The target was a sulfurtransferase from Chitinophagaceae: MISLIKQLFGSKTDLEMILKNGAVILDVRTKNEYDAGHIQHSRHVPLDIIRQQLNQLKKLNKPIITVCRSGSRSAIAKSLLQNAGIEAYNGGSWITFKNKYGIK

The starting nanobody, numbered sequentially along its chain, was: QVQLQESGGGSVQAGGSLKLSCAASGRTFSTYPVGWFRQAPGQDREFVATIFVQGSTNYADSVKGRFTISRDNAKNTGYLQMNSLKPEDTAVYYCAALGISSAYASGDEEYWGQGTQVTVSS

A model of the two together, with the target as the first chain:
Amino acid sequence: MISLIKQLFGSKTDLEMILKNGAVILDVRTKNEYDAGHIQHSRHVPLDIIRQQLNQLKKLNKPIITVCRSGSRSAIAKSLLQNAGIEAYNGGSWITFKNKYGIK
Amino acid sequence: QVQLQESGGGSVQAGGSLKLSCAASGRTFSTYPVGWFRQAPGQDREFVATIFVQGSTNYADSVKGRFTISRDNAKNTGYLQMNSLKPEDTAVYYCAALGISSAYASGDEEYWGQGTQVTVSS
Repeated sequence: MISLIKQLFGSKTDLEMILKNGAVILDVRTKNEYDAGHIQHSRHVPLDIIRQQLNQLKKLNKPIITVCRSGSRSAIAKSLLQNAGIEAYNGGSWITFKNKYGIK
Repeated sequence: QVQLQESGGGSVQAGGSLKLSCAASGRTFSTYPVGWFRQAPGQDREFVATIFVQGSTNYADSVKGRFTISRDNAKNTGYLQMNSLKPEDTAVYYCAALGISSAYASGDEEYWGQGTQVTVSS
């Protein structure tokens, strides 16, 4: 239980495994921010419209890792997704996440 | 741009209540979701609650049923009513106005208050 909780709640290793298992990276920044640079193949859903997209996101049947500029909006997004029954994790800053896990 | 100032923090015994305020000046506050975050010593800042422009709310599991977020758009003020406080709620509490929509979008629309201390003693 404690080991699993640590794996789910913020170990660097936990997110690496979740990524390798096919997690969707969800960028919750504004359109202008996303267009100025983002993780390749990330899904873009600005924070204000996530509630309208919950059914579509649930149908992905994949874990979701939220990212944003600083980690604040992605923390809110993770909570919204989890409250809707979607397995979700806060990936924090998209630049830090991209560099940490060596993704494009 | 938006300037935010928290108030209403202080010391309280476990089981007590506090109401935090987040007064905004500058741009209209009503076009932003308002979030409350907190940071305990030695910990990362964590999400507490948010109220969206259309009035829906979301809470961290650790505060559900105890905390209530609200806003008064006419007064440009957000609120966090905190009931049944626990020592684990001890933190600096920050309000934020977070840029959200492609209609309002620039990359720099995160505004934060300076924080207010909440201390809950056993």

All structures here were generated by computer, and the effects on binding were predicted from them rather than measured.

The first step was L98W, in the binder's CDR3 loop, and its predicted effect was negative. Leu98 had rested against target Arg73, whereas the tryptophan variant could not be placed reliably. The larger ring may have been too bulky for that spot.

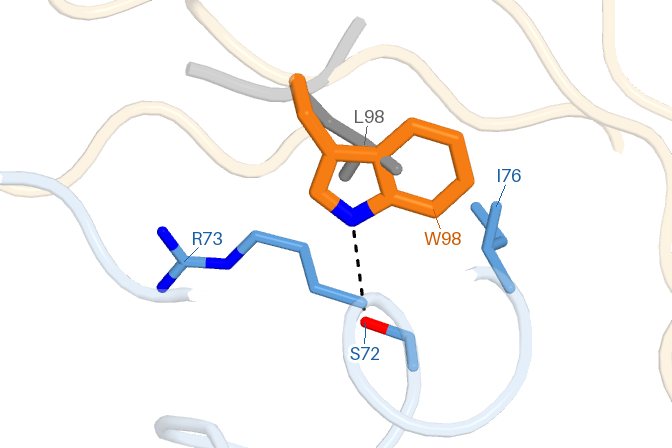
L98W beside target Ser72, Arg73 and Ile76, with the old side chain gray, the new one orange and target residues blue. Dashes in these pictures mark polar contacts in a single prediction; some don't hold up in repeat predictions, and the text doesn't count them.

Combining F52S, N58L and S101T gave a predicted loss. In CDR2, Phe52 had leaned on target Leu47 and Leu80, while Asn58 had hydrogen-bonded to target Ser79 and Asn83. Serine offers little hydrophobic surface and leucine's side chain cannot make those bonds, but without a dependable structure, no single swap could be blamed.

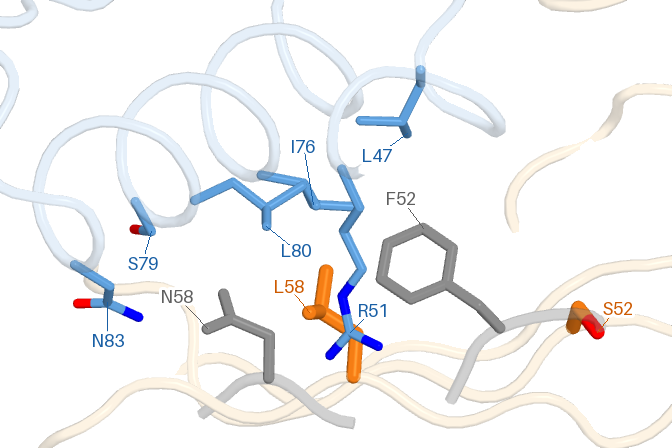
N58L and F52S near target Leu47, Ser79, Leu80 and Asn83.

F52H alone produced a large predicted loss. Histidine kept a ring at this position, but a smaller, more polar one. The binding arrangement was uncertain, though the result suggested that the two target leucines favored a greasy partner.

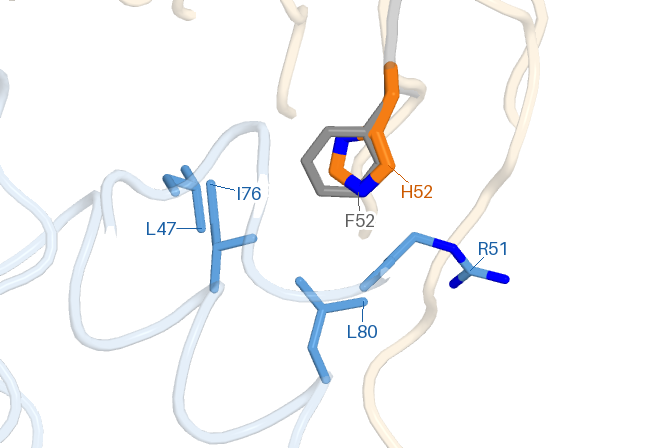
F52H in an overlay with target Leu47, Arg51, Ile76 and Leu80.

Next came G107P, whose predicted effect was neutral. Neither glycine nor proline made lasting contact with the target from this CDR3 position. Binder Glu110 lost its salt bridge to target Arg73 at no evident net cost, and the starting design remained the current lead.

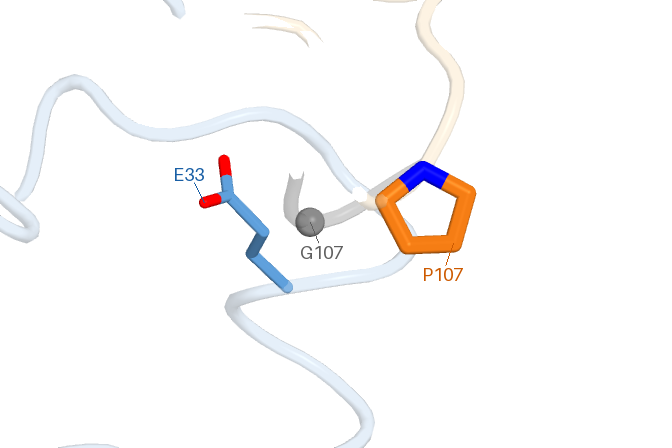
G107P near target Glu33.

N58A, G99Q and G107D together left the prediction essentially unchanged. Ala58 still touched target Leu80 but gave up asparagine's hydrogen bonds, Gln99 found no stable partner, and Asp107 grazed target Glu33, Arg69 and Arg73. Some hydrophobic contacts shifted, and the bridge from binder Glu110 to target Arg73 again disappeared. The swaps may have offset one another, and none was kept.

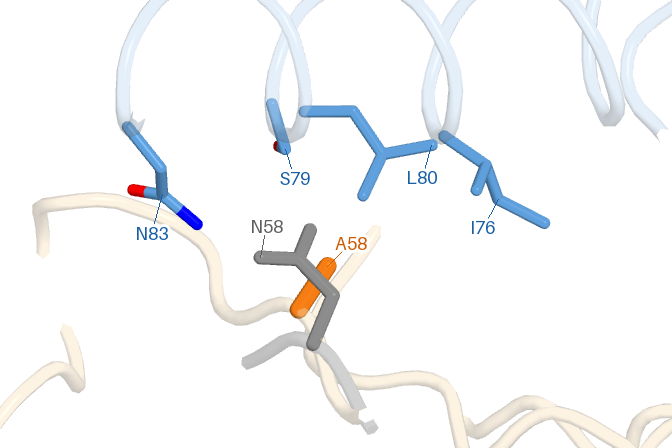
N58A beside target Ile76, Ser79, Leu80 and Asn83.

With E110H, the predicted effect was strongly negative. Glu110, in CDR3, had formed salt bridges with target Arg69 and Arg73 and a hydrogen bond with target Ser70. No trustworthy complex emerged for histidine, but removing a negative charge between two arginines was a likely cause.

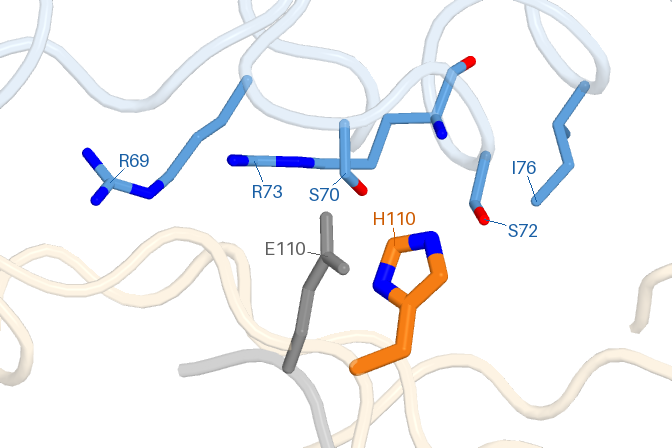
E110H near target Arg69, Ser70, Ser72 and Arg73.

The step combining N58T, L98S and G107N brought a large predicted loss. Threonine may have fallen short of Asn58's hydrogen-bonding partners, and serine offered less surface than Leu98 to lay against target Arg73. The binder's placement was unresolved, and the three effects could not be separated.

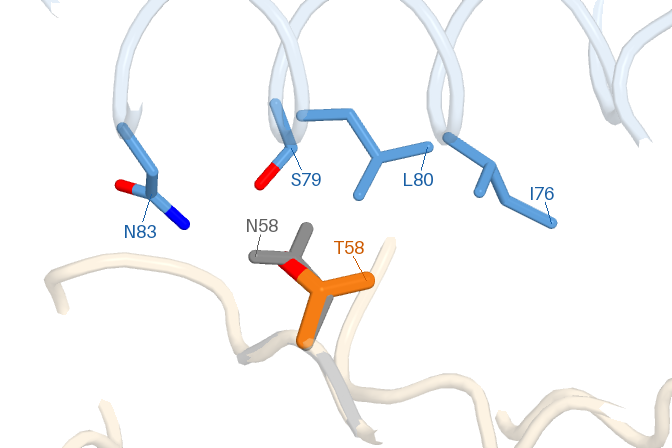
N58T in an overlay with target Ile76, Ser79, Leu80 and Asn83.

For F52M, S102I and A105G, the predicted effect was negative. In CDR3, Ser102 had only brushed target Lys31, and Ala105 had no consistent contact. That made the missing Phe52 ring a plausible cause, although there was no reliable structure to confirm it.

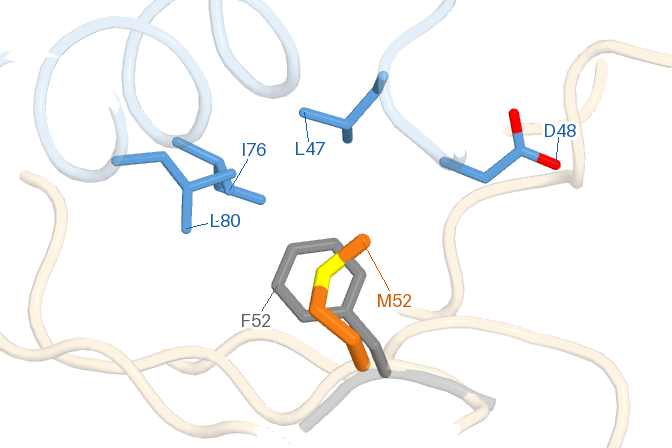
F52M beside target Leu47, Asp48, Ile76 and Leu80.

G99E led to a predicted loss. Gly99, in CDR3, had made only glancing contact with target Thr30 and Arg73, and the variant's position was uncertain. A nearby arginine was apparently not enough to make an acid useful here.

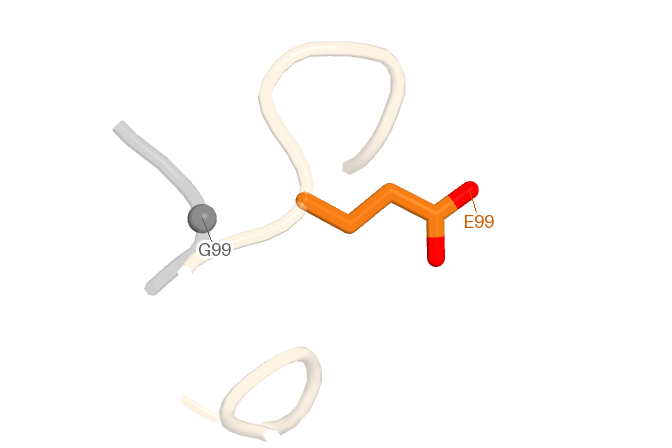
G99E in an overlay, with no target residue close enough to draw.

F52Y, S56N and I100V were tried together, and the predicted effect was strongly negative. Tyrosine added a polar hydroxyl to the ring that had faced target Leu47 and Leu80, while valine shortened the side chain that had lain against target Asp48. Binder Ser56 had scarcely reached target Arg51. The hydroxyl may have been unwelcome among the leucines, but three swaps and an unsettled structure left the cause open.

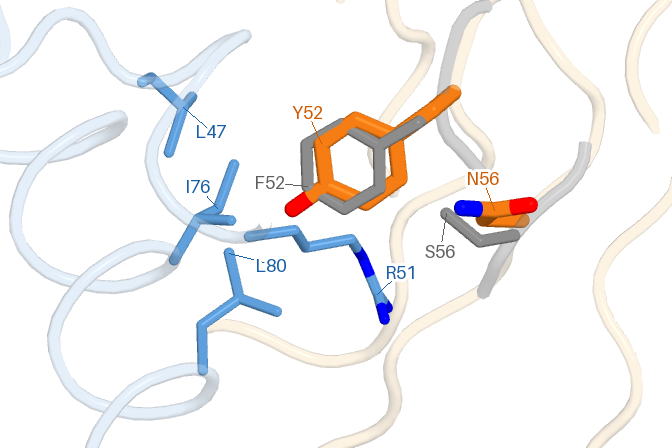
F52Y and S56N near target Leu47, Arg51, Ile76 and Leu80.

G107N, this time alone, gave a predicted gain and became the current lead. Where glycine had no regular partner, Asn107 lightly touched target Thr30. So faint a contact did not explain the improvement, which may instead have come from a change in the shape of CDR3. The result also suggested that N58T, L98S or both had caused the loss when they accompanied this swap.

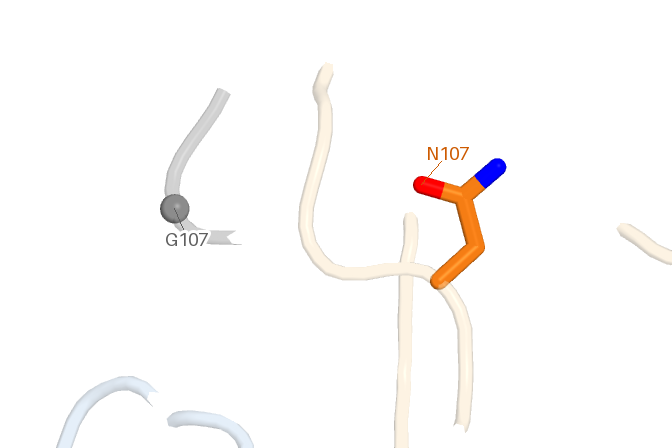
G107N with the old binder overlaid on the new pose and no target residue close enough to draw.

On that new background, G99W resulted in a large predicted loss. Gly99 had just skimmed target Arg73, and the tryptophan variant had no well-defined position on the target. With glutamate also unfavorable here, the loop may have had little room to spare, or may have relied on glycine's flexible backbone. Glutamine had been tolerated, but only alongside two other swaps.

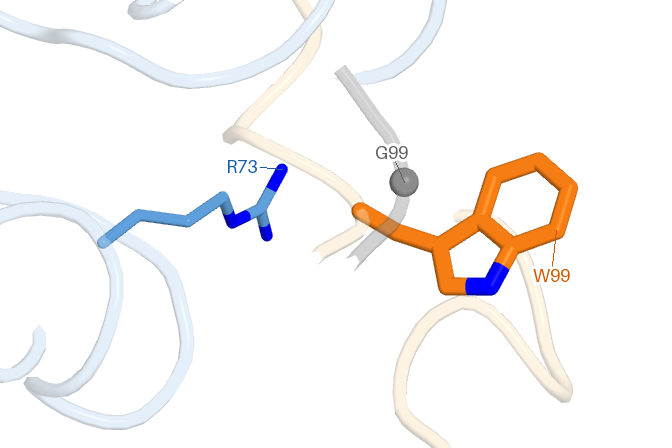
G99W in an overlay with target Arg73.

The predicted effect of S101N was negative. Ser101, in CDR3, had sat lightly against target Thr30, Pro46 and Asp48, and asparagine retained only the touch on Asp48. The smaller serine probably fit better among those three residues.

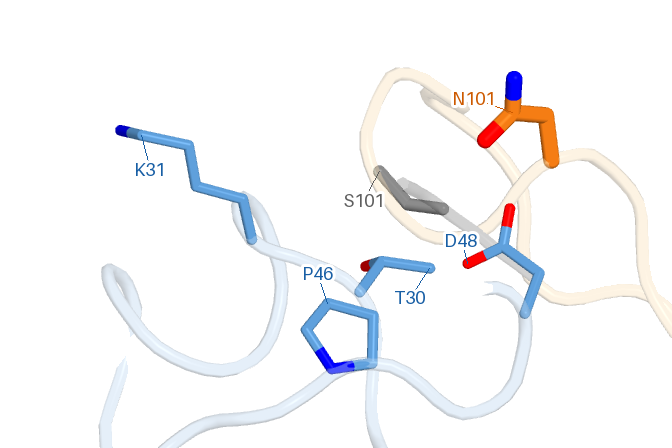
S101N beside target Thr30, Lys31, Pro46 and Asp48.

Three adjacent CDR3 swaps, S106H, N107L and D108R, amounted to a large predicted loss. Ser106 had grazed target Asn32, while Asp108 had pressed against target Thr30 and Glu33 and made a backbone hydrogen bond to target Arg69. Arginine could in principle have relieved the repulsion between Asp108 and Glu33, but it also brought a positive charge near Arg69. The step removed the favorable Asn107 as well, and no dependable complex was available to distinguish these explanations.

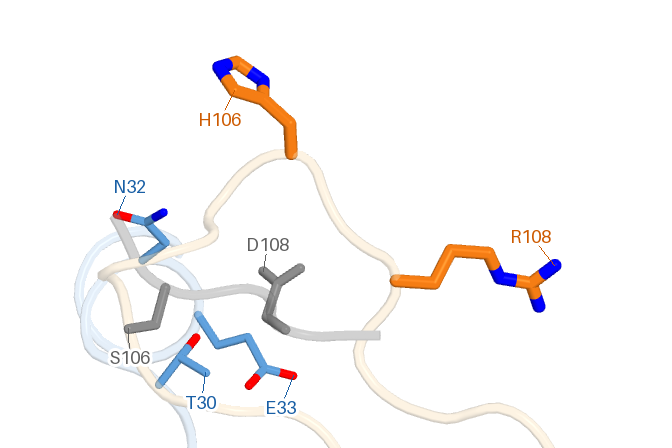
D108R and S106H in an overlay with target Thr30, Asn32 and Glu33.

For N58Y, D108R and E110M, the predicted effect was sharply negative. Tyrosine put a bulky ring where Asn58 had bonded to target Ser79 and Asn83, and the other two swaps stripped two acids from the loop facing target Arg69 and Arg73. The binder could not be placed with any certainty, but the outcome agreed with E110H in suggesting that this patch favored negative charge.

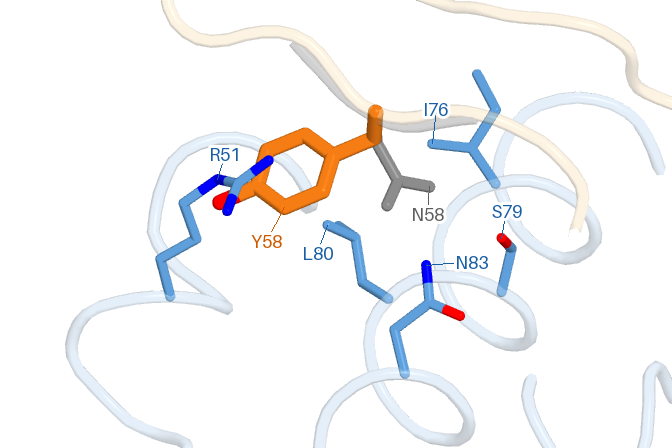
N58Y in an overlay with target Arg51, Ser79, Leu80 and Asn83.

T50F, N58E and S101N together yielded a predicted gain, and all three entered the current lead. Glu58 formed a salt bridge with target Arg51 while keeping the contact with Leu80 and the hydrogen bond to Asn83. Phe50, in CDR2, rested on target Ile76 as threonine had, and Asn101 only brushed target Asp48. Elsewhere, binder Asp108 traded its backbone hydrogen bond to target Arg69 for a salt bridge, and binder Trp112 lost contact with target Ser72. Since S101N alone had been unfavorable, the benefit probably came from CDR2. The charge pair with Arg51 was a plausible source, though it was not tested separately.

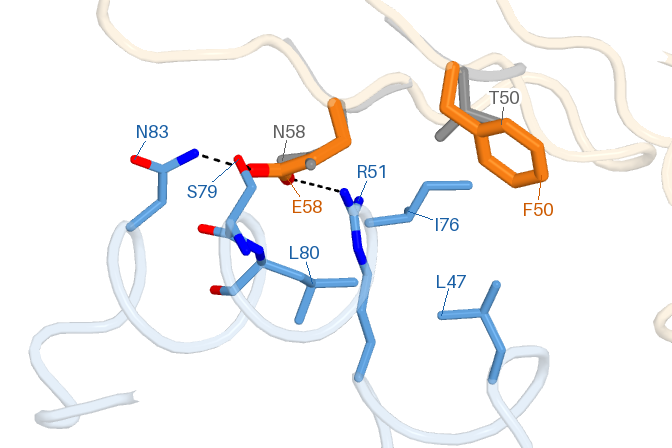
N58E and T50F near target Arg51, Ile76, Leu80 and Asn83.

Applying E58N, I100Y and N101S gave a predicted loss. Asn58 hydrogen-bonded to target Ser79 and Asn83 but could not keep the salt bridge to Arg51. Ile100 had nestled against target Leu47, Asp48 and Arg73, whereas tyrosine merely grazed Thr30 and Asp48. Binder Asp108 also lost its bridge to target Arg69. These losses seemed to outweigh Ser101 settling against target Thr30 and binder Glu110 bridging to target Arg73, and the current lead stayed as it was.

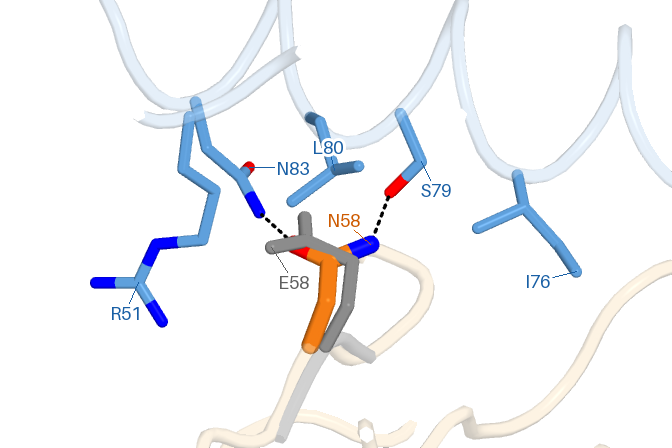
E58N beside target Arg51, Ser79, Leu80 and Asn83.

With F50T, N101S and A105G, the predicted effect was positive, and this variant became the current lead. Thr50 kept the contact with target Ile76, so a ring did not appear necessary there. Ser101 tucked against target Thr30 and Pro46, hydrogen-bonded to the backbone of target Lys31, and used its own backbone to bond to target Asp48. Binder Phe52 exchanged its contact with target Leu80 for one with Asp48. Gly105 gave up alanine's faint touch on target Asn32 and had no lasting partner. Its flexibility may have helped the loop seat Ser101, but the step did not isolate that effect.

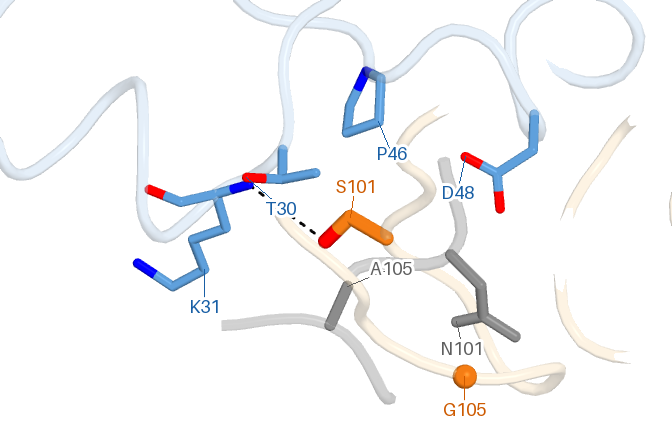
N101S and A105G near target Thr30, Lys31, Pro46 and Asp48.

That design was the best overall, with a large predicted gain over the start and a confidently modelled interface. It differed from the start by N58E, A105G and G107N, and its sequence was: QVQLQESGGGSVQAGGSLKLSCAASGRTFSTYPVGWFRQAPGQDREFVATIFVQGSTEYADSVKGRFTISRDNAKNTGYLQMNSLKPEDTAVYYCAALGISSAYGSNDEEYWGQGTQVTVSS

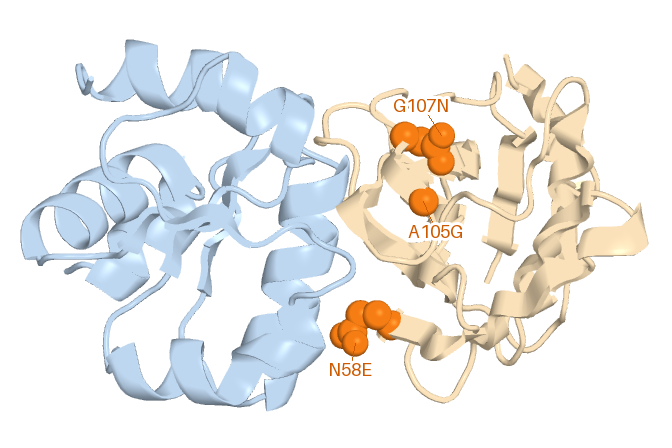
The whole final complex, with the target pale blue, the binder pale orange and the side chains that differ from the start as orange spheres.

Taken together, the predictions favored a binder that met this target's arginines with well-placed acids. The clearest case was Glu110, which in the final model paired with target Arg69 and hydrogen-bonded to Ser70 and Ser72. Glu58 reached target Arg51 while bonding to Ser79 and Asn83, and Asp108 bonded to target Thr30 and Arg69, although the evidence for both came only from combined swaps.

Against the target's hydrophobic residues, the predictions favored phenylalanine at binder position 52, beside target Leu47; every variant that replaced it fared worse. Binder Thr50 and the untested framework residues Phe37 and Phe47 covered target Ile76. In CDR3, the preferred pattern was medium-sized aliphatic side chains at 98 and 100, against target Arg73 and Asp48, with glycine at 99, a small hydrogen-bonding serine at 101 and asparagine at 107. The predictions argued against tryptophan at 98 or 99, a polar replacement for Phe52, and removing or reversing the negative charges that faced the target's arginines.